Antibody designs against a bacterial dienelactone hydrolase domain-containing protein

Target sequence: MPPGVTFHTSSTFDLRPFPRAELVYAGFSLGVLPAQKLAQARAGAQGARLFYSCVPVSEFGSAWPDGVPMQVHGMDADPIFAGEGDLDAARALVESTTTAELFLYPGDPHYFADSSLPSYDAAAAALLRHRTLAFLAIHPG

Starting antibody Fv, numbered sequentially along each chain: VH: EVQLQESGAELMKPGASVKISCKATGYTFLGANIEWIKQRPGHSLEWIGEIRAYSGQTYYNEKVKGKVTFTADASSNTAYMQLSSLTSEDSAVYYCARSFHKGQYWGQGTTLTVSS VL: DIELTQSPATLSVTPGDSVSLSCRASQSVEFFLHWYQQKSHESPRLLIKYASERLSGIPSRFSGSGSGTDFTLSINSVETEDFGVYFCQQRSKYPRTFGGGTKLDIK

Modelled complex:
């Protein structure tokens, strides 16, 4: 794992109520790359949840797969998420994909949902957690 | 293959304006930010700012406020940087670069010489 | 603006030597510190991103370490093609800023 990047694929949330959630790929920052690759390419993908990052769909295919719901979460002034092109990649994805959503949080911290870091924003993290559980309840597989 | 091709060298007089282009090929232009970097001879690299190709949003280094303007033209996959009210301090090589995500690519540089 | 201080300014070595280049930030940039190589008359080339992640195609003799404010680029067994100027860059905050560079010269 690259230093300074926290990868909390499915381990950040209690997934026991959601038996098909292992086919919902989650990625945090650099972990978005493998998560997005799996969601775009693996047969039977049930969804994707991308935190702090999003890459253009073209990195792993020509289009987002039909019927695979997904969400991108990031701070609207984050010099990483917004300044590295991820925000606009997410906007382009949402405009072309009816099952995709982009959730922006006011602020500039990159790792806003990691409670072990000074960047933690408890209110934004709580909202992010709520949206994760709602997503999994709607898309149980 | 990904390439960023900048416009050619410019010889300009003080007080003029110049527009440097950066044409992108080999990737989806609207999926990345284009950054501009200045390097005067014998000096380090100075980040000027960026344009987000999809949205058109810009961010300028405060040190260049009022000096530069970024634009982008999706139909030609080209980003532009306009420098105004040129002085000898603007003499430098100007690079465009694709924003950091998924690998960084740099243009070859445009040499700007401002001389009376 | 976050200031990056690189040291030494110049480092003269013989091919085969191992070297370490320092970059110190005026405030924490976490892991958003990147290393570039610029050879004479060329555009900069990204070597290391996020302090320690080597880009595809970069030789394994290059490695990066550090976090927060203190960072190091190491080159084990310098080759003749490695001579040039090395810059660190932070991308944690706007504006992005570069260090002053370390020139790696042949002795």
């Amino acid at each position: 794992m690259p230093p300074g990047v926290t990868f909390h694929t499915s381990s950040t949330f209690d997934l026991r109520p959601f038996p098909r959630a292992e086919l919902v790929y989650a990625g945090f920052s650099l972990g978005v790359l493998p998560a997005q690759k799996l969601a775009q390419a693996r047969a039977g993908a049930q969804g994707a949840r991308l935190f702090y990052s999003c890459v253009p769909v073209s990195e792993f295919g020509s289009a987002w797969p039909d019927g695979v719901p997904m969400q991108v979460h990031g701070m609207d002034a984050d010099p990483i998420f917004a300044g590295e092109g991820d925000l606009d990649a997410a906007r382009a994805l949402v405009e072309s994909t009816t099952t995709a959503e982009l959730f922006l949080y006011p602020g500039d911290p990159h790792y806003f949902a990691d409670s072990s870091l000074p960047s933690y924003d408890a209110a934004a993290a709580a909202l992010l957690r709520h949206r994760t559980l709602a997503f999994l309840a709607i898309h149980p597989g | 293959e990904v390439q960023l091709q900048e416009s050619g060298a410019e010889l300009m007089k003080p007080g003029a304006s110049v527009k440097i282009s950066c044409k992108a090929t080999g990737y989806t232009f609207l999926g990345a930010n284009i950054e501009w970097i200045k390097q005067r001879p014998g000096h380090s690299l100075e980040w000027i700012g960026e344009i987000r190709a999809y949205s058109g949003q810009t961010y300028y280094n405060e040190k260049v406020k009022g000096k530069v303007t970024f634009t982008a033209d999706a139909s030609s996959n080209t980003a532009y940087m306009q420098l105004s009210s040129l002085t000898s301090e603007d003499s430098a090589v100007y690079y465009c670069a694709r924003s950091f995500h998924k690998g960084q690519y740099w243009g070859q540089g445009t040499t700007l010489t401002v001389s009376s | 603006d976050i200031e990056l201080t690189q040291s030494p300014a110049t480092l003269s070595v013989t091919p085969g030597d191992s070297v370490s280049l320092s970059c110190r930030a005026s405030q924490s940039v976490e892991f958003f510190l990147h290393w570039y190589q610029q050879k004479s008359h060329e555009s900069p080339r990204l070597l290391i991103k996020y302090a320690s992640e080597r880009l595809s195609g970069i030789p394994s003799r290059f490695s990066g370490s550090g976090s927060g404010t203190d960072f190091t680029l190491s080159i084990n067994s310098v080759e003749t093609e490695d001579f040039g100027v090395y810059f660190c860059q932070q991308r944690s905050k706007y504006p992005r800023t570069f260090g002053g560079g370390t020139k790696l010269d042949i002795k």

All structures and binding effects here are computed, and only experiments could confirm them.

1. With heavy E35S, heavy S99D and light Y94Q, the design was far less likely to bind than the starting antibody, by the model. No reliable placement emerged. E35S removed an acid lying near target E84, but S99D put another where serine had brushed that same residue, plausibly renewing the repulsion. Light Y94 had rested against target P79. The starting antibody remained the incumbent.

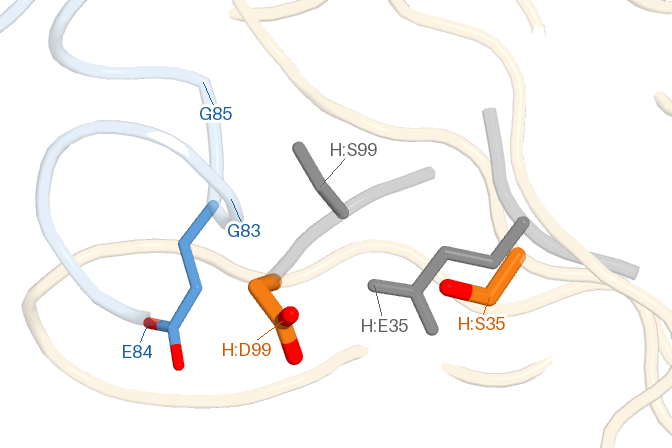
Heavy S99D and E35S near target G83, E84 and G85, with old side chains gray, new ones orange and target residues blue. In every panel, a dashed line is a polar contact in that particular model; a bond that most other predictions lack is treated as absent in the text.

2. Heavy G31A, heavy A32G and light Y94R were favored by the calculation, and this design became the incumbent. The mutated residues made only slight contacts: heavy A31 with target D88 and A92, heavy G32 with D88, and light R94 with G83 instead of P79. The antibody shifted, however, and heavy R52 gained a salt bridge to target D88 and hydrogen bonds to the G83 and E84 backbone. These may have outweighed lost contacts, including the hydrogen bond from heavy N33 to target A82.

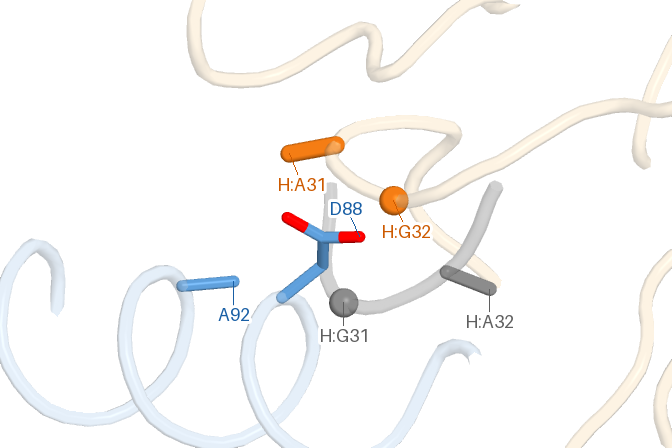
Heavy G31A and A32G near target D88 and A92, with the old binder superimposed on the new pose.

3. The predicted effect of heavy T28Y, light K49D and light R91Q was strongly negative, and the model could not place the antibody with confidence. Heavy T28 and light K49 had only grazed target S58 and L30, respectively. Light R91, in CDR-L3, had formed a salt bridge with target E84, so losing its charge is a plausible contributor.

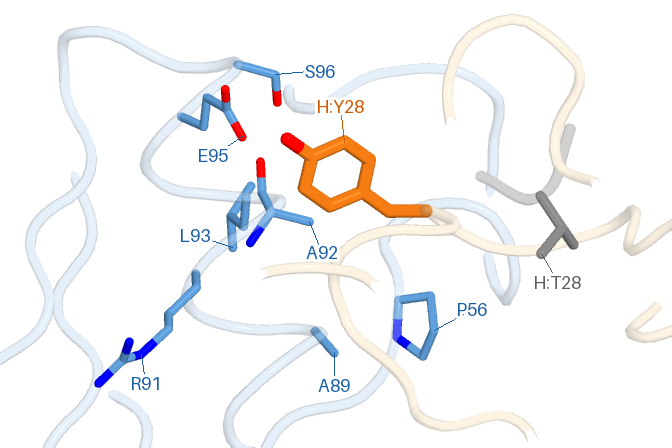
Heavy T28Y overlaid on the earlier pose, near target P56, A89, A92 and E95.

4. The calculation strongly disfavored heavy H101Y, heavy K102G and light L55E. In CDR-H3, tyrosine kept the histidine's contacts with target S29, L30 and I80, but exchanged a hydrogen bond to S53 for one to Y111. Heavy K102 had lain along target L33 and V55 and paired with E59. Glycine gave up the salt bridge and most of that packing, probably a substantial cost. Light position 55 had no consistent contact before or after.

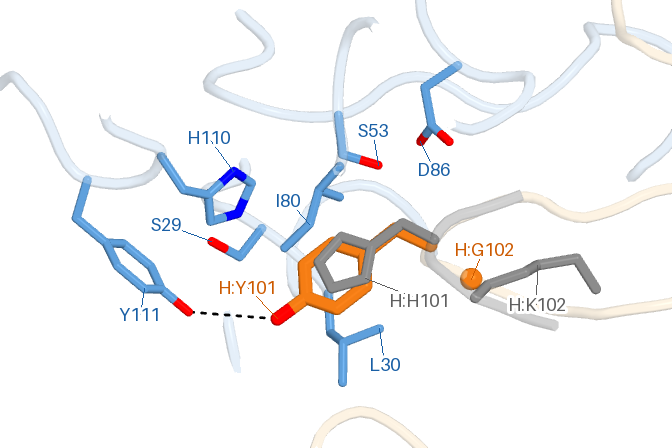
Heavy H101Y and K102G among target S29, L30, S53, I80, D86, H110 and Y111.

5. Heavy Y105F, light Y50V and light R91T made binding much less likely, by the model, and left the pose uncertain. Each removed something the incumbent used: the heavy Y105 hydroxyl that bonded to target E59, the light Y50 ring against target I80, and the light R91 charge opposite target E84. Their separate costs could not be resolved.

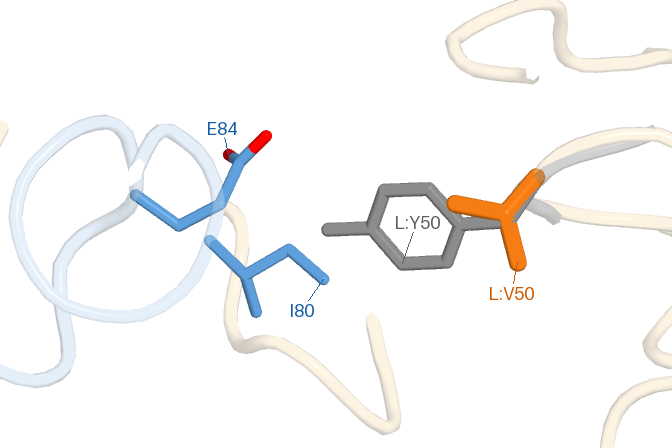
Light Y50V overlaid on the earlier pose, near target I80 and E84.

6. For heavy S99K, heavy K102M and light F31M, the predicted effect was large and negative. Heavy M102 still covered target L33 and V55 but could not pair with E59, suggesting that nonpolar contact alone is insufficient there. Heavy K99 merely skimmed target E84 and lacked the serine's backbone hydrogen bond to G85, while neighboring heavy F100 moved off G85 and D86. Light M31 lost a faint contact with target I80.

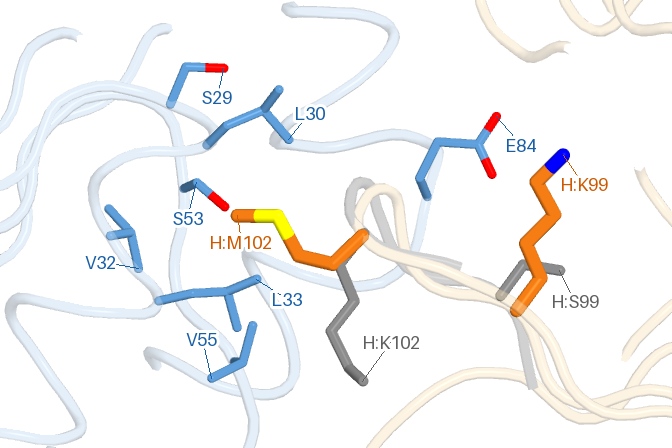
Heavy K102M and S99K with target L30, L33, V55 and E84.

7. A design carrying heavy R52K, R98K and F100D was strongly disfavored by the calculation. It adopted another pose, in which heavy K52 bonded to the backbone of target D76 and heavy K98 paired with D88. Lysine has fewer hydrogen-bond donors than arginine and did not reproduce the hold on target A82, G83 and E84. Heavy D100 also replaced a ring lying against target P56, G85 and D86 with a charge probably ill suited to this acidic surface.

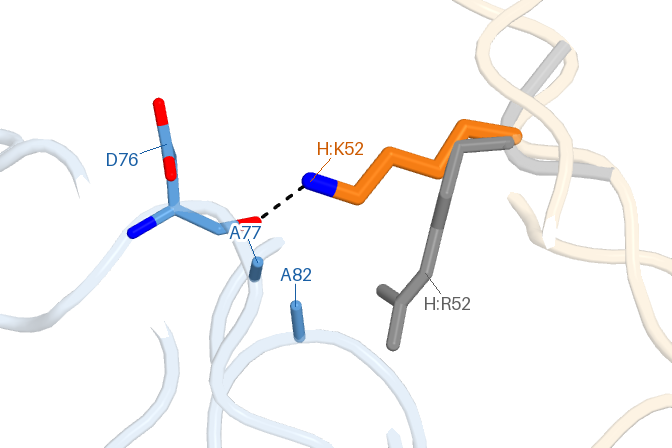
Heavy R52K near target D76, A77 and A82, with the old binder superimposed on the new pose.

8. By the model, heavy F100W with light R91Y and R96K was far less likely to bind. No dependable pose was found. Tryptophan may have been too large for the space beside target P56 and G85. Meanwhile, tyrosine removed the light R91 salt bridge to target E84, and lysine may not have matched the reach of light R96 toward the target G83 backbone.

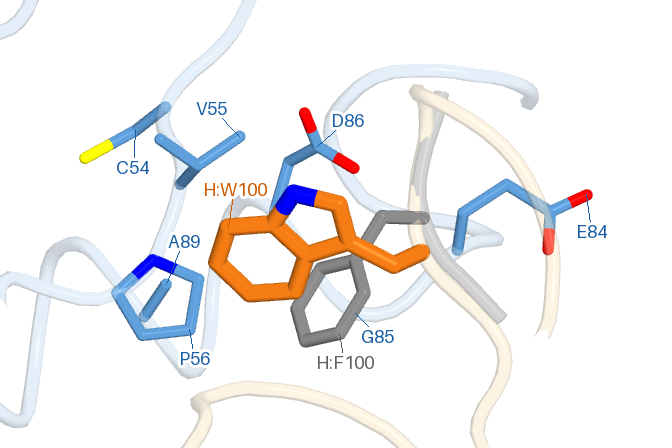
Heavy F100W overlaid on the earlier pose, near target V55, P56, G85 and D86.

9. Heavy N33W, heavy R52D and light Y50L had a negative predicted effect. The antibody settled differently, with heavy W33 against target A82 and the charge-reversed heavy D52 paired with target R91. Those contacts apparently did not compensate for losing the arginine's backbone hydrogen bonds and D88 salt bridge, or the contact between light Y50 and target I80.

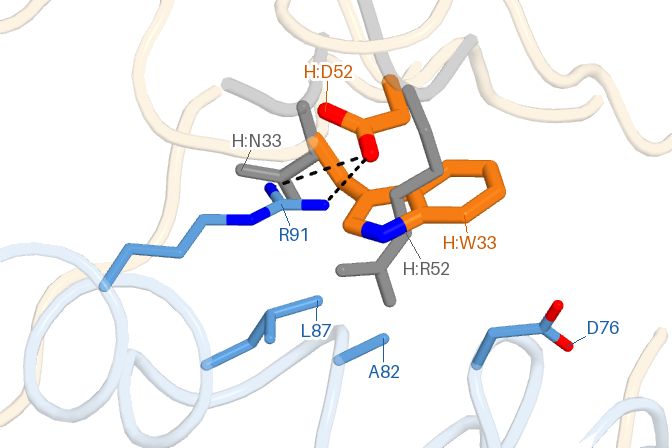
Heavy R52D and N33W near target A82 and R91, with the old binder superimposed on the new pose.

10. The combination of heavy G32Y, Y54W and F100R was heavily disfavored by the calculation, with no trustworthy placement. Heavy G32 had sat close to target D88, perhaps leaving little room for a ring. Heavy Y54, in CDR-H2, had lain against target R91 and E95, and tryptophan may have fitted that helix poorly. Arginine at heavy 100 offered a charge complementary to the nearby acids, but sacrificed the phenyl ring against target P56.

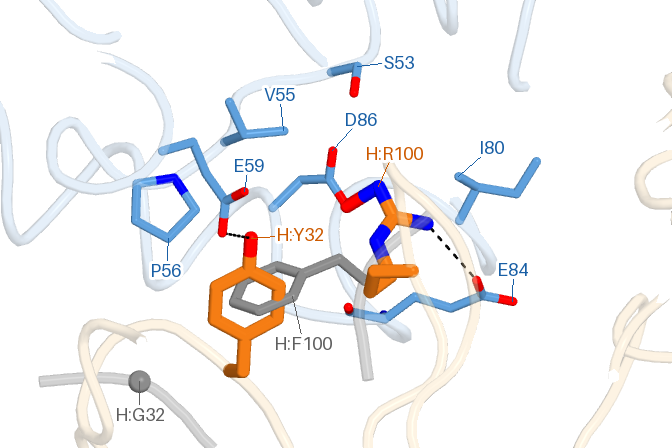
Heavy F100R and G32Y with target V55, P56, E59, E84 and D86.

11. Heavy Y105A, light F32L and light K49Y gave a sharply negative predicted effect and an unresolved pose. Alanine could not supply the hydrogen bond from heavy Y105 to target E59. Leucine replaced the light F32 ring that had covered target P79 and I80, and tyrosine added bulk at a framework position near target L30. Any of these could have contributed.

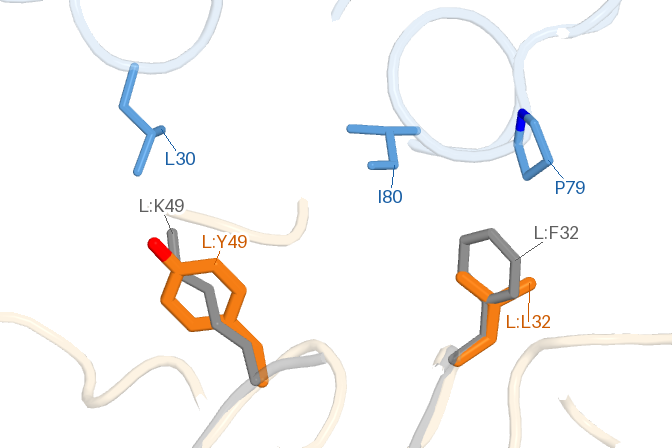
Light F32L and K49Y overlaid on the earlier pose, near target L30, P79 and I80.

12. With heavy G32F, heavy K102L and light R91K, the model rated binding far less likely and gave no credible arrangement. Leucine suited the nonpolar target L33 and V55 in principle but could not bridge to E59, and phenylalanine may have crowded target D88. Keeping a positive charge at light 91 did not rescue this combination, although lysine itself could not be judged separately.

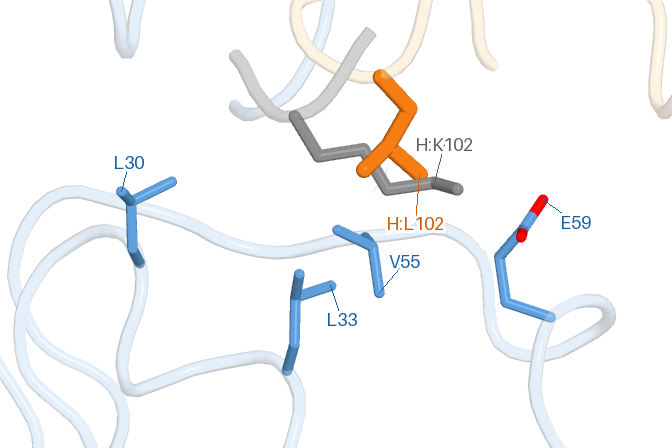
Heavy K102L beside target L30, L33, V55 and E59.

13. The calculation disfavored heavy A31S, F100Y and H101Y. Heavy S31 gained contact with target P56 and a backbone hydrogen bond to A89, and heavy Y100 retained the phenylalanine's contacts. As in design 4, heavy Y101 bonded to target Y111 instead of S53, and light Y50 gained a hydrogen bond to target E84. Losing the S53 bond may have mattered, but the contacts did not clearly explain the decline.

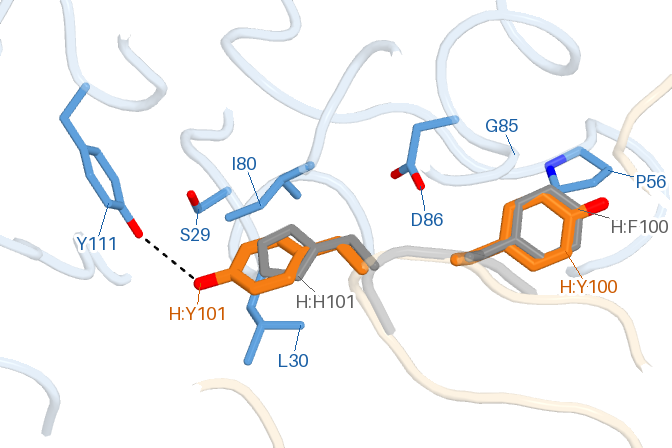
Heavy H101Y and F100Y among target S29, L30, P56, I80, D86 and Y111.

14. Light F32P, K49E and Y50F were together strongly negative in predicted effect, and the placement became unreliable. Proline removed the ring over target P79 and I80 and may have distorted CDR-L1. Glutamate reversed a charge near target L30, on an antibody facing a largely acidic site. Y50F preserved the ring that had met target I80, making it the mildest change chemically.

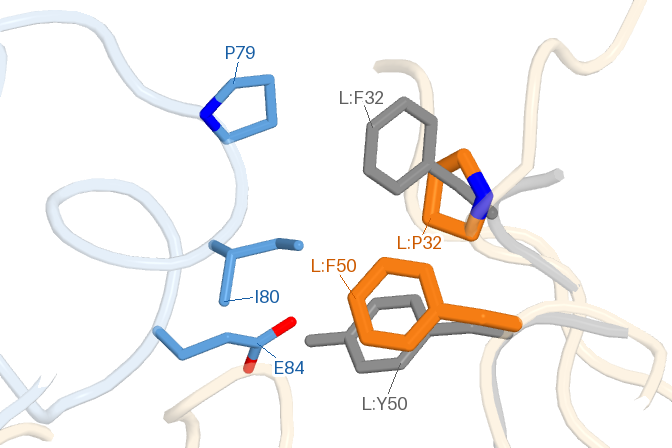
Light Y50F and F32P overlaid on the earlier pose, near target P79, I80 and E84.

15. Light F32I, S92L and K93S made the antibody more likely to bind, by the model, and this design replaced design 2 as the incumbent. Light I32 kept contact with target P79 but not I80. Light L92 also reached P79, which serine had not, while light position 93 remained without a lasting contact. Elsewhere, heavy A31 settled against target A89 and heavy S99 gained a hydrogen bond to E84. Shared nonpolar coverage of P79 may have helped, though no mutation was isolated.

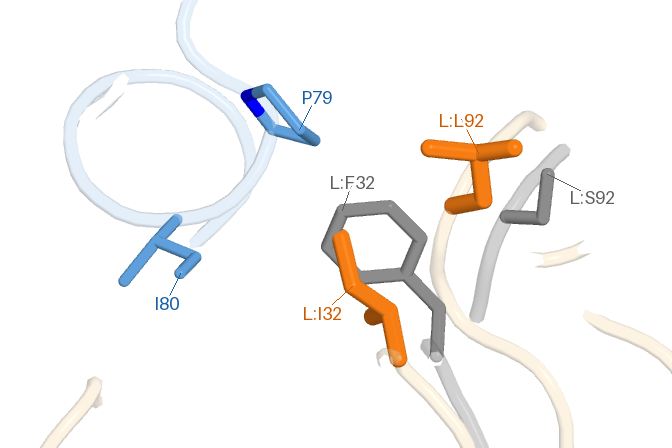
Light F32I and S92L beside target P79 and I80.

16. Heavy Y27F, G32I and Y54L were strongly disfavored relative to the new incumbent, and the calculation yielded no convincing pose. Heavy Y27 had only brushed target S58. Isoleucine added a branched side chain where glycine had approached target G85, D88 and A89, possibly causing crowding. Leucine removed both the heavy Y54 ring spanning target D88, R91, A92 and E95 and its hydrogen bond to E95.

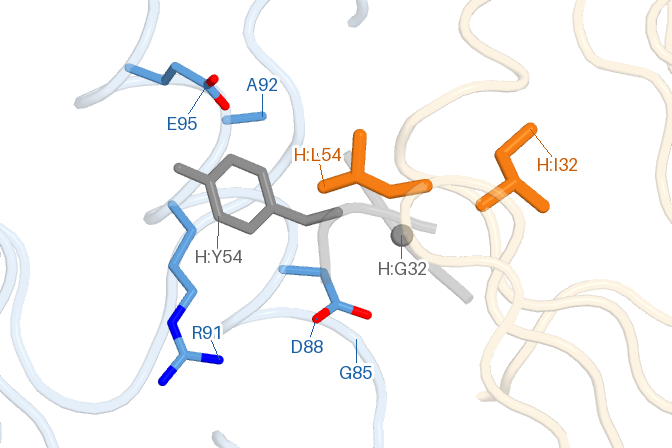
Heavy Y54L and G32I overlaid on the earlier pose, near target G85, D88, R91, A92 and E95.

Design 15 was the best overall, carrying heavy G31A and A32G and light F32I, S92L, K93S and Y94R. By the model, it was far more likely to bind than the starting antibody, and its interface was predicted with confidence.

Final sequence: VH: EVQLQESGAELMKPGASVKISCKATGYTFLAGNIEWIKQRPGHSLEWIGEIRAYSGQTYYNEKVKGKVTFTADASSNTAYMQLSSLTSEDSAVYYCARSFHKGQYWGQGTTLTVSS VL: DIELTQSPATLSVTPGDSVSLSCRASQSVEFILHWYQQKSHESPRLLIKYASERLSGIPSRFSGSGSGTDFTLSINSVETEDFGVYFCQQRLSRPRTFGGGTKLDIK

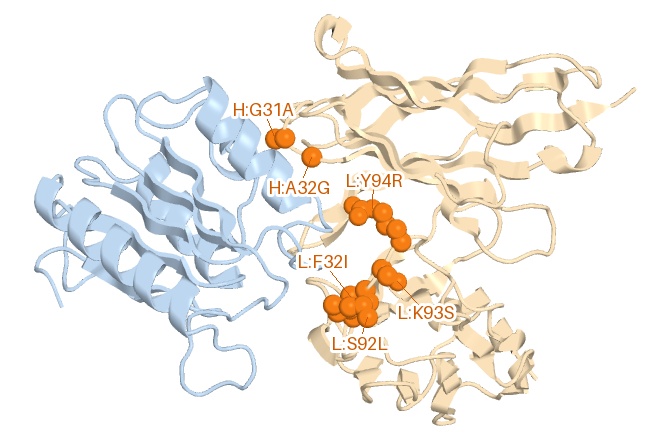
The final complex, with the target pale blue, the binder pale orange and side chains that differ from the start as orange spheres.

The predictions favored positive charges and hydrogen-bond donors facing this target's acids and exposed loop backbone. Heavy R52 held target A82 through E84 and paired with D88, light R91 and heavy S99 met E84, and light R96 bonded to G83. Heavy K102 combined nonpolar contact on target L33 and V55 with a salt bridge to E59, which also accepted a hydrogen bond from heavy Y105.

Around those polar contacts, the predictions favored phenylalanine at heavy 100 against target P56, histidine at heavy 101 bonding to S53, and tyrosines at heavy 54 along the D88 to E95 helix and at light 50 against I80. Target P79 was well served by isoleucine at light 32 together with leucine at light 92, and small residues suited heavy 31 and 32.

The calculation disfavored designs that put bulk at heavy 32, replaced heavy R52, heavy K102 or light R91, or introduced acids near the site. Because mutations always came in groups, these preferences are inferences about individual positions. Heavy E35 still lay near the like charge of target E84, and its replacement was never tested alone.